# Binding the strand surface of a peptidase S24/S26 domain

The surface covered here belongs to a peptidase S24/S26A/S26B/S26C domain-containing protein from Spirochaetota. It consists mainly of strands: one offers its edge for backbone hydrogen bonds, and its neighbours form a hydrophobic patch with charged residues around the rim.

Target sequence: MEKETGFPSPAQGYEAKGIDLNELLIKNPAAMYFMEMASREMLMKGVFPESLLLVDRSRPPRPGALVVIRHCGEFLCREMRLRDRSVVFTNGEDEIVPEPDTEVFGTVSAVIRRL

Starting minibinder, 84 residues: MSSAKELLEELIDLAIEKYKDDPEIKKLLEEFKKNGISYVAYEDGFPQPKGKENVEVYFEFKGIEPSKKKKIVAILLEIIKELQ

Here is the predicted structure of the unmutated complex.
Amino acid sequence: MEKETGFPSPAQGYEAKGIDLNELLIKNPAAMYFMEMASREMLMKGVFPESLLLVDRSRPPRPGALVVIRHCGEFLCREMRLRDRSVVFTNGEDEIVPEPDTEVFGTVSAVIRRL
Amino acid sequence: MSSAKELLEELIDLAIEKYKDDPEIKKLLEEFKKNGISYVAYEDGFPQPKGKENVEVYFEFKGIEPSKKKKIVAILLEIIKELQ
């Protein structure tokens, strides 16, 4: 594939991480949402405030995935982990144990930020 | 304007440049940038974030027909892949 004219260097002003983006090209784009990370709670996981999150609601998350959850009426970004055959959601400092109203809204497929 | 909104607009601008020789796609992306992005800090057909430490902002494809939304998102995902 030849170098595309007019594109800036990928490293020049952007960081995109947390994804195998090859899997995104064939997914259901109608299930994709663009969200902003509004808090500092995920700094230990390298997710910075004002980052652009791509959130995929079409796929169940796997352990180790970054997810957006609805928990106690709030949307939170967390890492999903397995613990003793159950799921917990962590920011690297604390763990959230799901309650009956806890819902995985979607999997974070990309985190983009300006450098 | 939020940094995440600026990032989305910049992704759209990269897509417009990539497709500058395709008038139909270029027009679609330009219309989306102008009319189809809304900043939604609260409920707009979507569960409202409740707390300032949360994921508080999402962008809605306002007034965008589902088939056009699908095409726009596919193009933006293509651009994001190329940033890696």

The binder's strand 3 pairs with the target's Phe34 and Glu36. Binder helix 1 lies against the target's Tyr14, Leu52 and Arg114, while helix 3 runs from the target's Pro29 to Ile112. All structures and binding changes here come from a computer model's assessment of predicted interfaces, not from measurement. Each round makes substitutions in the template, the best binder so far.

## The first helix and the strand edge

In round 1, incorporating A4G and L7I is predicted to leave affinity about the same. Gly4 gives up alanine's packing on the target's Glu36 and Leu52 but keeps the backbone bond to Glu50 and adds one to Glu36. Ile7 still touches the target's Leu52 and Arg113, trading Tyr14 and Arg114 for Ile112. These exchanges may balance, and the template stays.

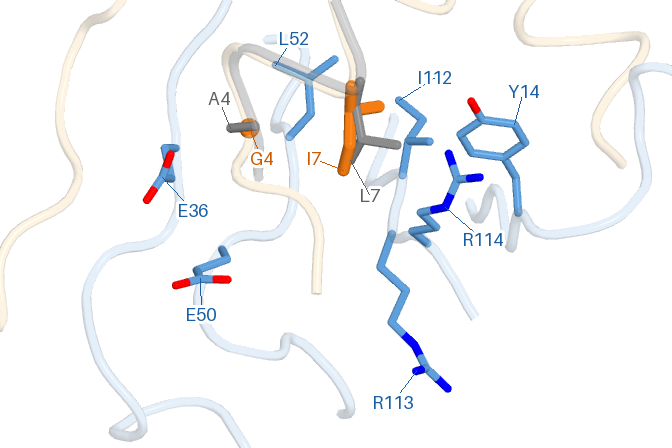
L7I and A4G near the target's Tyr14, Glu36 and Leu52, with old side chains gray, new ones orange and target residues blue. Only one of the repeated predictions is pictured each time, with dashes for its possible hydrogen bonds; the text goes by what most predictions agree on, which may be fewer bonds.

With P47V and N54Q in place in round 2, predicted binding falls. Val47 reaches the target's Gly73, where proline made little contact. Gln54 leaves the target's Glu74 and hydrogen-bonds to Glu41 and Arg78. Elsewhere, binder Glu10 stops packing on the target's Tyr14, but the contacts offer no clear explanation. The pair is dropped.

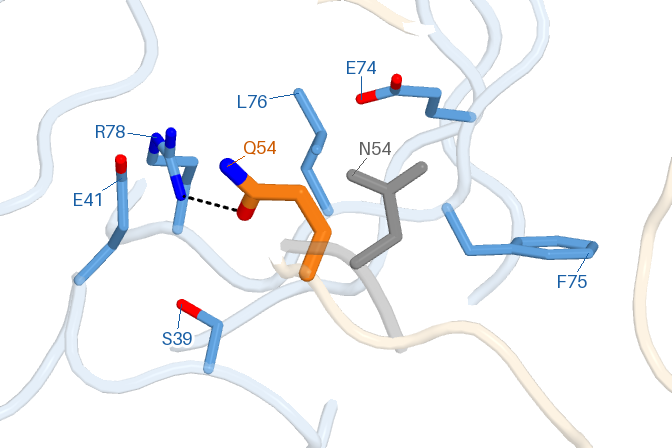
N54Q beside the target's Glu41, Glu74 and Arg78.

In round 3, F59W and L77Y yield a binder expected to grip less firmly than the template. Trp59 touches the target's Tyr33 but loses phenylalanine's backbone bond to Phe34 and its packing on Phe34 and Leu52. Tyr77 keeps the target's Leu54 while losing Leu24 and Met32. The larger rings may disturb the strand pairing, and neither is kept.

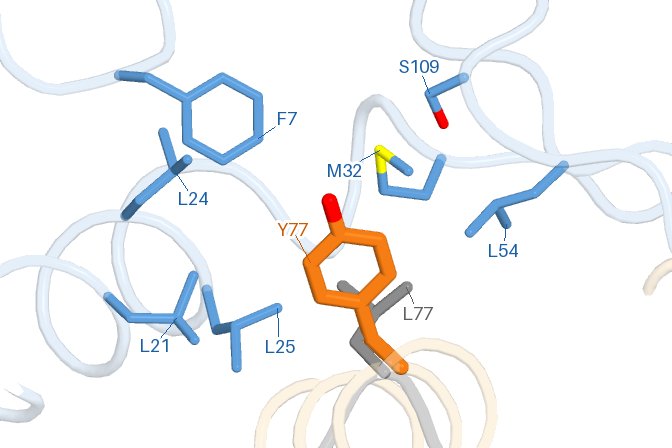
L77Y among the target's Leu24, Met32 and Leu54.

Round 4 incorporates L8N, V57A and F61Y, which are predicted to reduce affinity sharply. The variant has no reliable pose and is discarded. In the template, Leu8 and Phe61 pack on the target's Phe34, and Val57 bonds to the backbone of Glu36. Polar groups beside Phe34 could be costly, although the three effects cannot be separated.

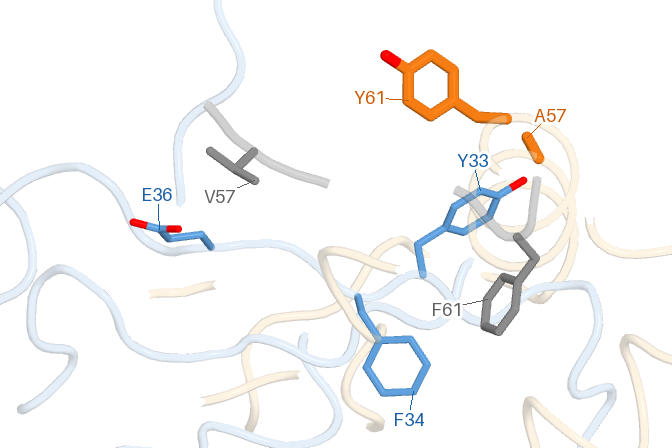
V57A and F61Y, laid onto the earlier design's pose, with the target's Tyr33, Phe34 and Glu36.

## The flanking helices

With L14F and E82R in place in round 5, computed binding falls. Phe14 reaches the target's Phe7, where leucine had no steady contact. Arg82 only grazes the target's Pro10, much as glutamate did, and binder Glu10 loses its packing on the target's Tyr14. The cause is unclear, and the template stands.

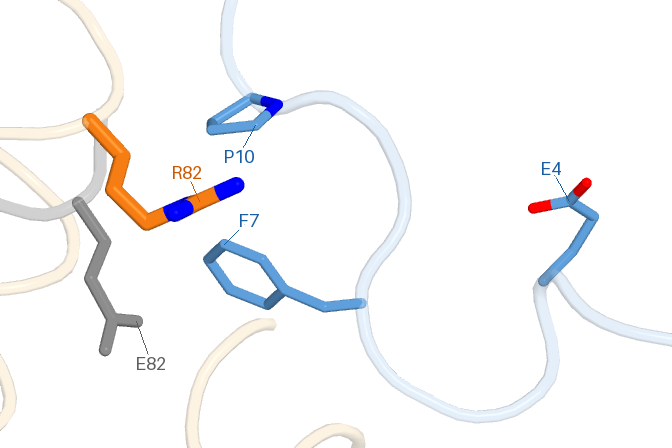
E82R near the target's Glu4, Phe7 and Pro10.

Round 6, L7Y with V73L, yields a binder predicted to hold less firmly, and it is set aside. Leu7 normally sits among the target's Tyr14, Leu52, Arg113 and Arg114, and Val73 against Pro29 and Met32. Either larger side chain might crowd its site, but the model cannot place this variant with confidence.

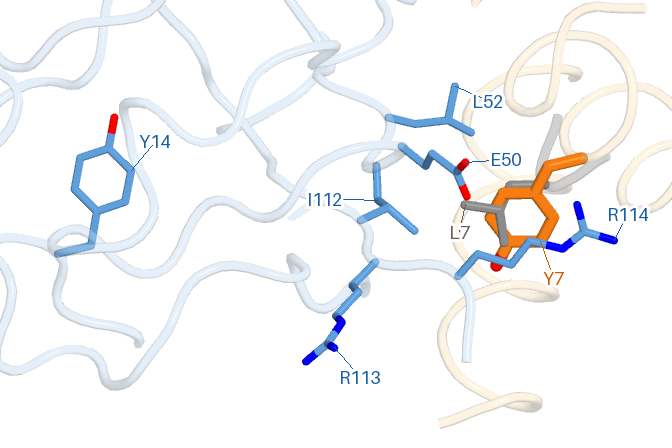
L7Y among the target's Tyr14, Leu52, Arg113 and Arg114.

Incorporating E82K and L83V in round 7 is expected to reduce affinity. The template's Glu82 makes only glancing contact, whereas Leu83 packs on the target's Tyr14. A shorter valine might not reach that ring, and lysine reverses a charge. The pose is too uncertain to test either idea, and both substitutions are dropped.

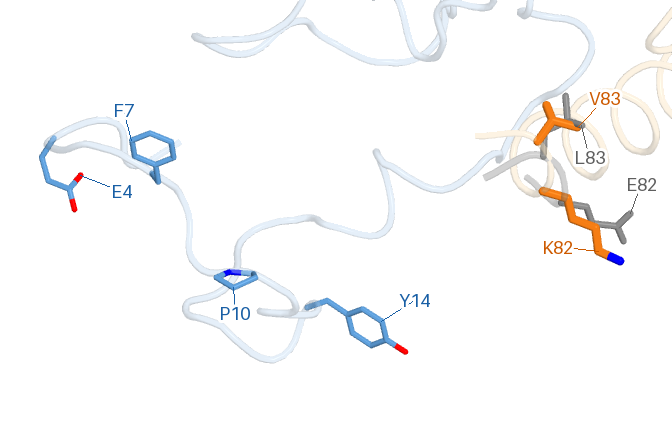
L83V and E82K near the target's Phe7, Pro10 and Tyr14.

With L7M and E10Q in place in round 8, predicted binding falls steeply. Methionine replaces the branched leucine over the target's Leu52 with a more flexible chain. Glutamine removes the charge through which Glu10 forms a salt bridge with the target's Arg114. No dependable pose shows which matters, and the template is unchanged.

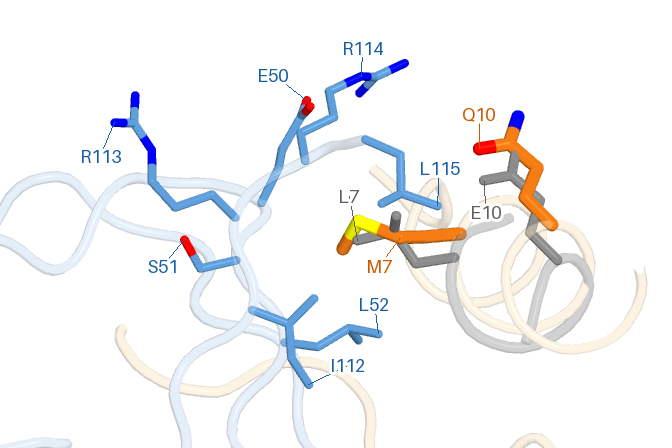
L7M and E10Q beside the target's Leu52, Arg113 and Arg114.

In round 9, K69L and E82K yield a binder modelled to grip less firmly. Lysine at 69 hardly meets the target, while Leu69 packs on its Pro29. However, the pose shifts and binder Val73 loses that same proline, so one contact seems merely to replace another. Lys82 only brushes the target's Glu4. Neither substitution is kept.

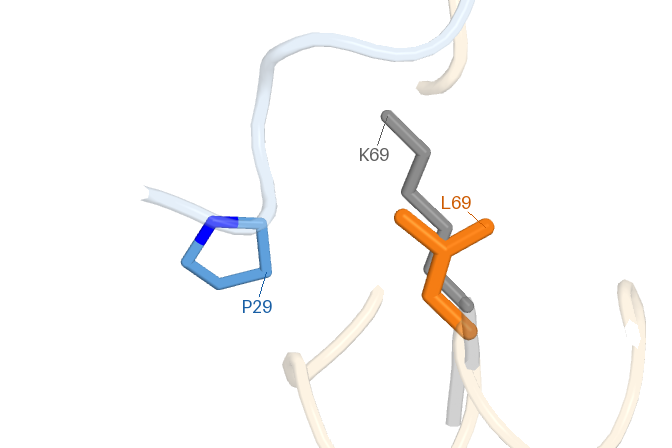
K69L at the target's Pro29, with the old binder laid onto the new pose.

Incorporating S3A, L7S and Y58W in round 10 is predicted to reduce affinity greatly. In the template, Ser3 touches the target's Glu50, Leu7 covers Leu52, and Tyr58 rests on Met35. A small, polar serine could leave Leu52 uncovered, and tryptophan could crowd the strand. Both ideas are guesses, since the pose is unreliable. The variant is discarded.

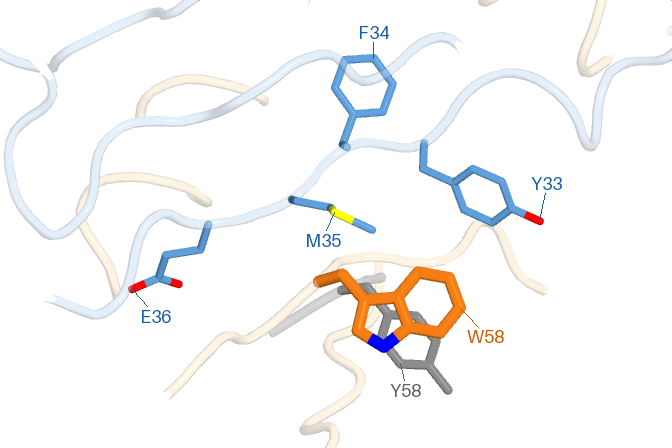
Y58W beside the target's Tyr33, Phe34 and Met35.

## Strand 3 and helix 3

With V55K, E56L and V57L in place in round 11, predicted binding rises. Lys55 exchanges valine's contacts with the target's Met35, Phe75 and Cys77 for a backbone bond to Ala38 and a salt bridge to Glu41. Where Glu56 scarcely made contact, Leu56 packs into a hydrophobic pocket formed by the target's Met37, Val68, Phe75, Leu76 and Cys77. Leu57 keeps the backbone bond to the target's Glu36 and adds packing on Glu36 and Ala38. Charge pairing and burial plausibly both contribute, and this design becomes the template.

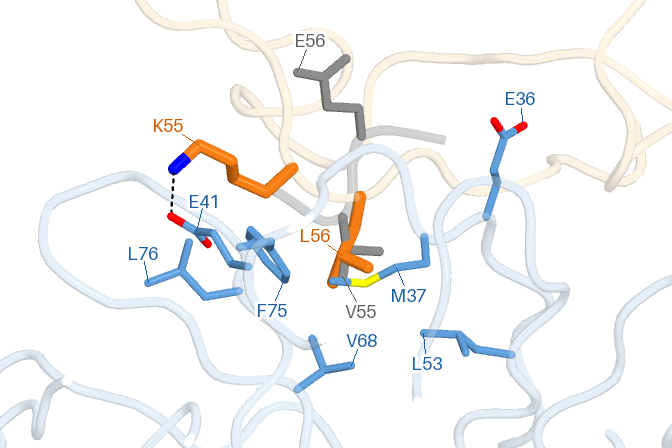
V55K and E56L with the target's Met37, Glu41, Val68 and Phe75.

Round 12, E17L with K70S, yields a binder expected to grip about as firmly as the template. Leu17 only skims the target's Gly6, where glutamate had no steady contact. Ser70 largely gives up lysine's packing on the target's Pro29, suggesting that this contact is dispensable. The template stays.

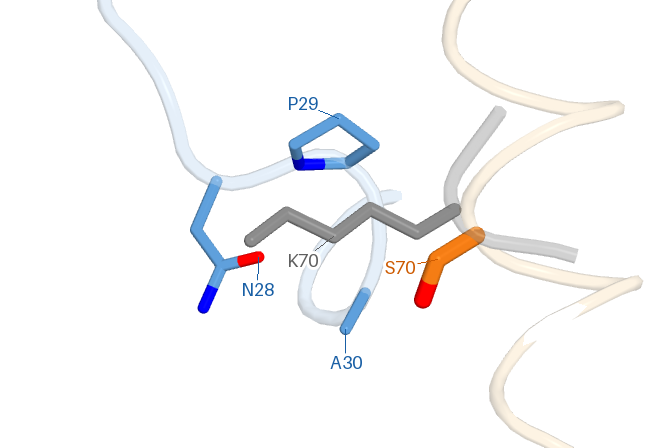
K70S near the target's Asn28, Pro29 and Ala30.

Incorporating Y58F and K70A in round 13 is predicted to boost affinity. Phe58 keeps tyrosine's contacts with the target's Tyr33 and Met35 and also reaches Phe75 and Phe105. Losing the hydroxyl may suit these nonpolar neighbours. Ala70 retains only a light touch on the target's Pro29. Neither substitution is tested alone, and both enter the template.

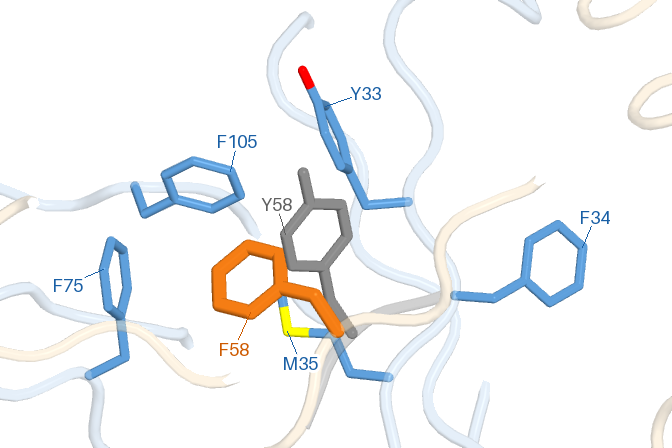
Y58F among the target's Tyr33, Met35, Phe75 and Phe105.

With V73I, L77A and I80K in place in round 14, computed binding falls. Ile73 loses the target's Pro29, and Ala77 loses Leu24 and Met32. Lys80 puts a charge against the target's Leu54, Ala110 and Ile112, where isoleucine offered a nonpolar surface. Thinner packing and a poorly accommodated charge are plausible causes. None is carried forward.

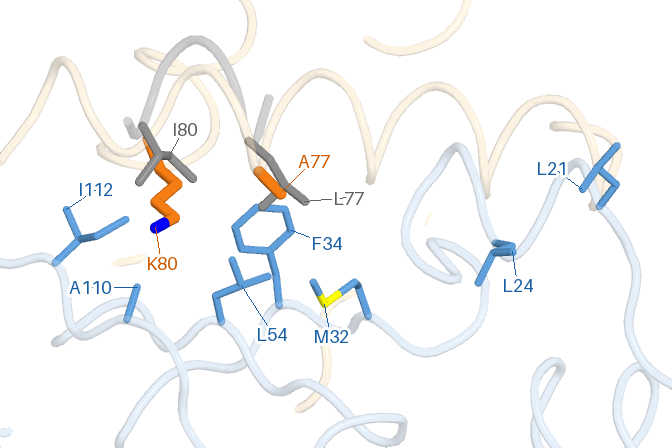
I80K and L77A near the target's Leu24, Met32, Leu54 and Ile112.

In round 15, E10Q and F58L yield a binder predicted to hold about as firmly, so the template remains. Gln10 replaces the salt bridge to the target's Arg114 with a hydrogen bond. Leu58 keeps the target's Tyr33 and Met35 but loses Phe75 and Phe105, so those extra contacts appear optional. Glutamine being tolerated here also casts suspicion on L7M in round 8, although the template has since changed.

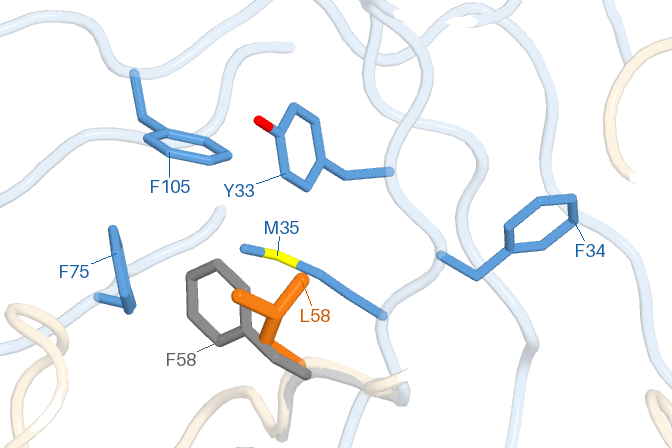
F58L with the target's Tyr33, Met35, Phe75 and Phe105.

Incorporating A70V and E78M in round 16 is not expected to alter affinity appreciably. Val70 packs on the target's Pro29 and Ala30, which alanine only grazed. Met78 reaches the target's Leu25, where glutamate had no steady contact. Extra packing at this rim seems to add little, and neither is adopted.

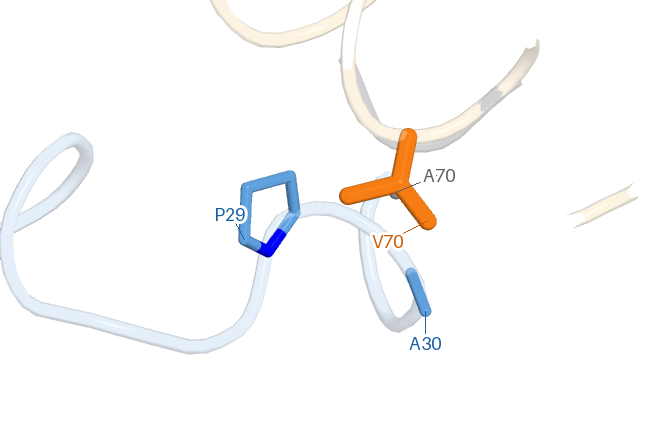
A70V beside the target's Pro29 and Ala30.

## The hydrophobic patch and its charged borders

With E10D and L77V in place in round 17, predicted binding rises. Asp10 keeps the salt bridge to the target's Arg114 but loses glutamate's hydrogen bond to Tyr14. Val77 keeps the target's Leu54 and trades Leu24 and Met32 for Leu25, while binder Ile80 moves onto the target's Phe34. Helix 3 may seat better with valine, though the contacts do not establish which substitution helps. Both join the template.

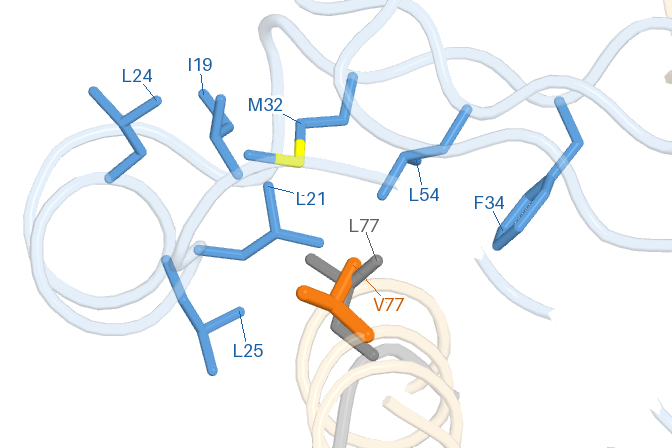
L77V among the target's Leu24, Leu25, Met32 and Leu54.

Round 18, Y42F with L56F, yields a binder predicted to grip far less firmly. Phe42 packs on the target's Phe75 just as tyrosine did. Phe56 retains leucine's pocket contacts and adds the target's Met35 and Leu53. Touching more residues need not mean fitting better: the rigid ring may overfill the pocket, though the hydroxyl lost at 42 could also matter. The pair is dropped.

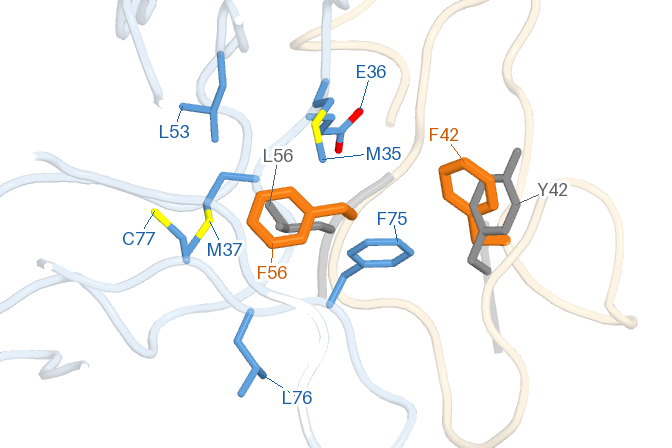
L56F and Y42F with the target's Met35, Met37, Leu53 and Phe75.

Incorporating L7F, K55D and F58Y in round 19 is expected to reduce affinity. Asp55 forms a salt bridge with the target's Arg78 but forfeits lysine's bridges to Glu41 and Glu74. Phe7 of the binder trades the target's Arg113 and Arg114 for Pro10 and Ile112, and Tyr58 loses Phe75 and Phe105. The pose shifts, and binder Asp10 loses its salt bridge. Poorer charge pairing may contribute, and the template stays.

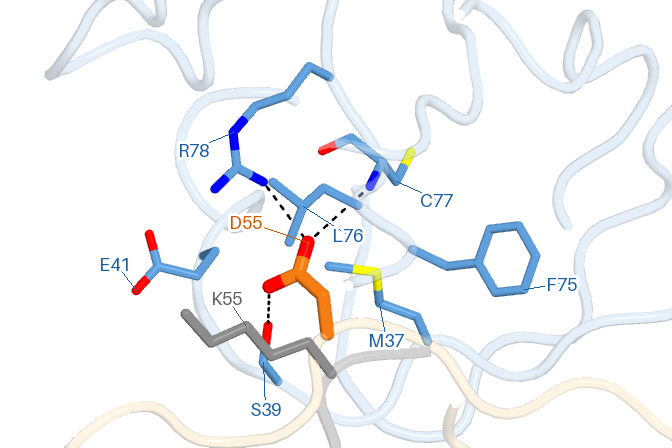
K55D near the target's Ser39, Glu41 and Arg78.

## The whole interface

The best design is the one from round 17, carrying E10D, V55K, E56L, V57L, Y58F, K70A and L77V. Its interface is modelled with confidence, and it is predicted to bind far better than the starting design.

Final sequence: MSSAKELLEDLIDLAIEKYKDDPEIKKLLEEFKKNGISYVAYEDGFPQPKGKENKLLFFEFKGIEPSKKAKIVAILVEIIKELQ

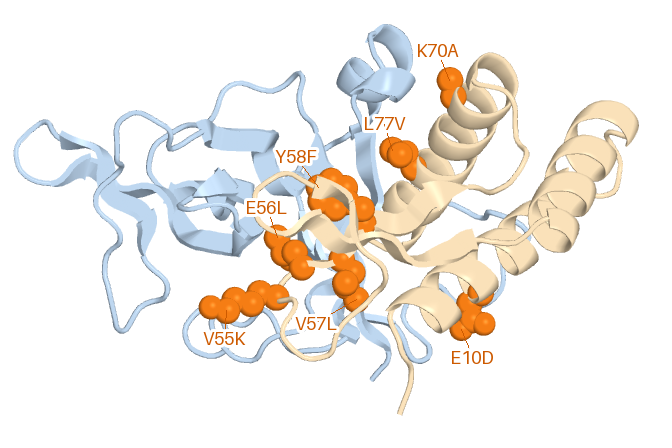
The final complex, with the target pale blue, the binder pale orange and side chains that differ from the start as orange spheres.

Because substitutions come in groups, preferences at single positions remain inferences. The predictions favor a binder strand that pairs through positions 55, 57 and 59 with the backbone of the target's Ala38, Glu36 and Phe34. Along it, they favor lysine at 55 facing the target's Glu41 and Glu74, leucine at 56 in the pocket by Met37 and Val68, leucine at 57, phenylalanine or leucine at 58, and phenylalanine at 59.

Around the target's Phe34, Leu52 and Leu54, the favored binder residues are nonpolar: Leu8, Phe61, Val73, Leu76, Val77 and Ile80, with leucine or isoleucine at 7. Position 10 suits a partner for the target's Arg114, either an acid or a hydrogen-bonding glutamine, while position 70 is permissive.

The predictions argue against aromatic rings at binder positions 7, 56 and 77, tryptophan at 58 or 59, aspartate at 55, a positive charge at 80 or 82, and polar groups in the hydrophobic patch. They favor side chains that fit the surface while preserving the strand pairing.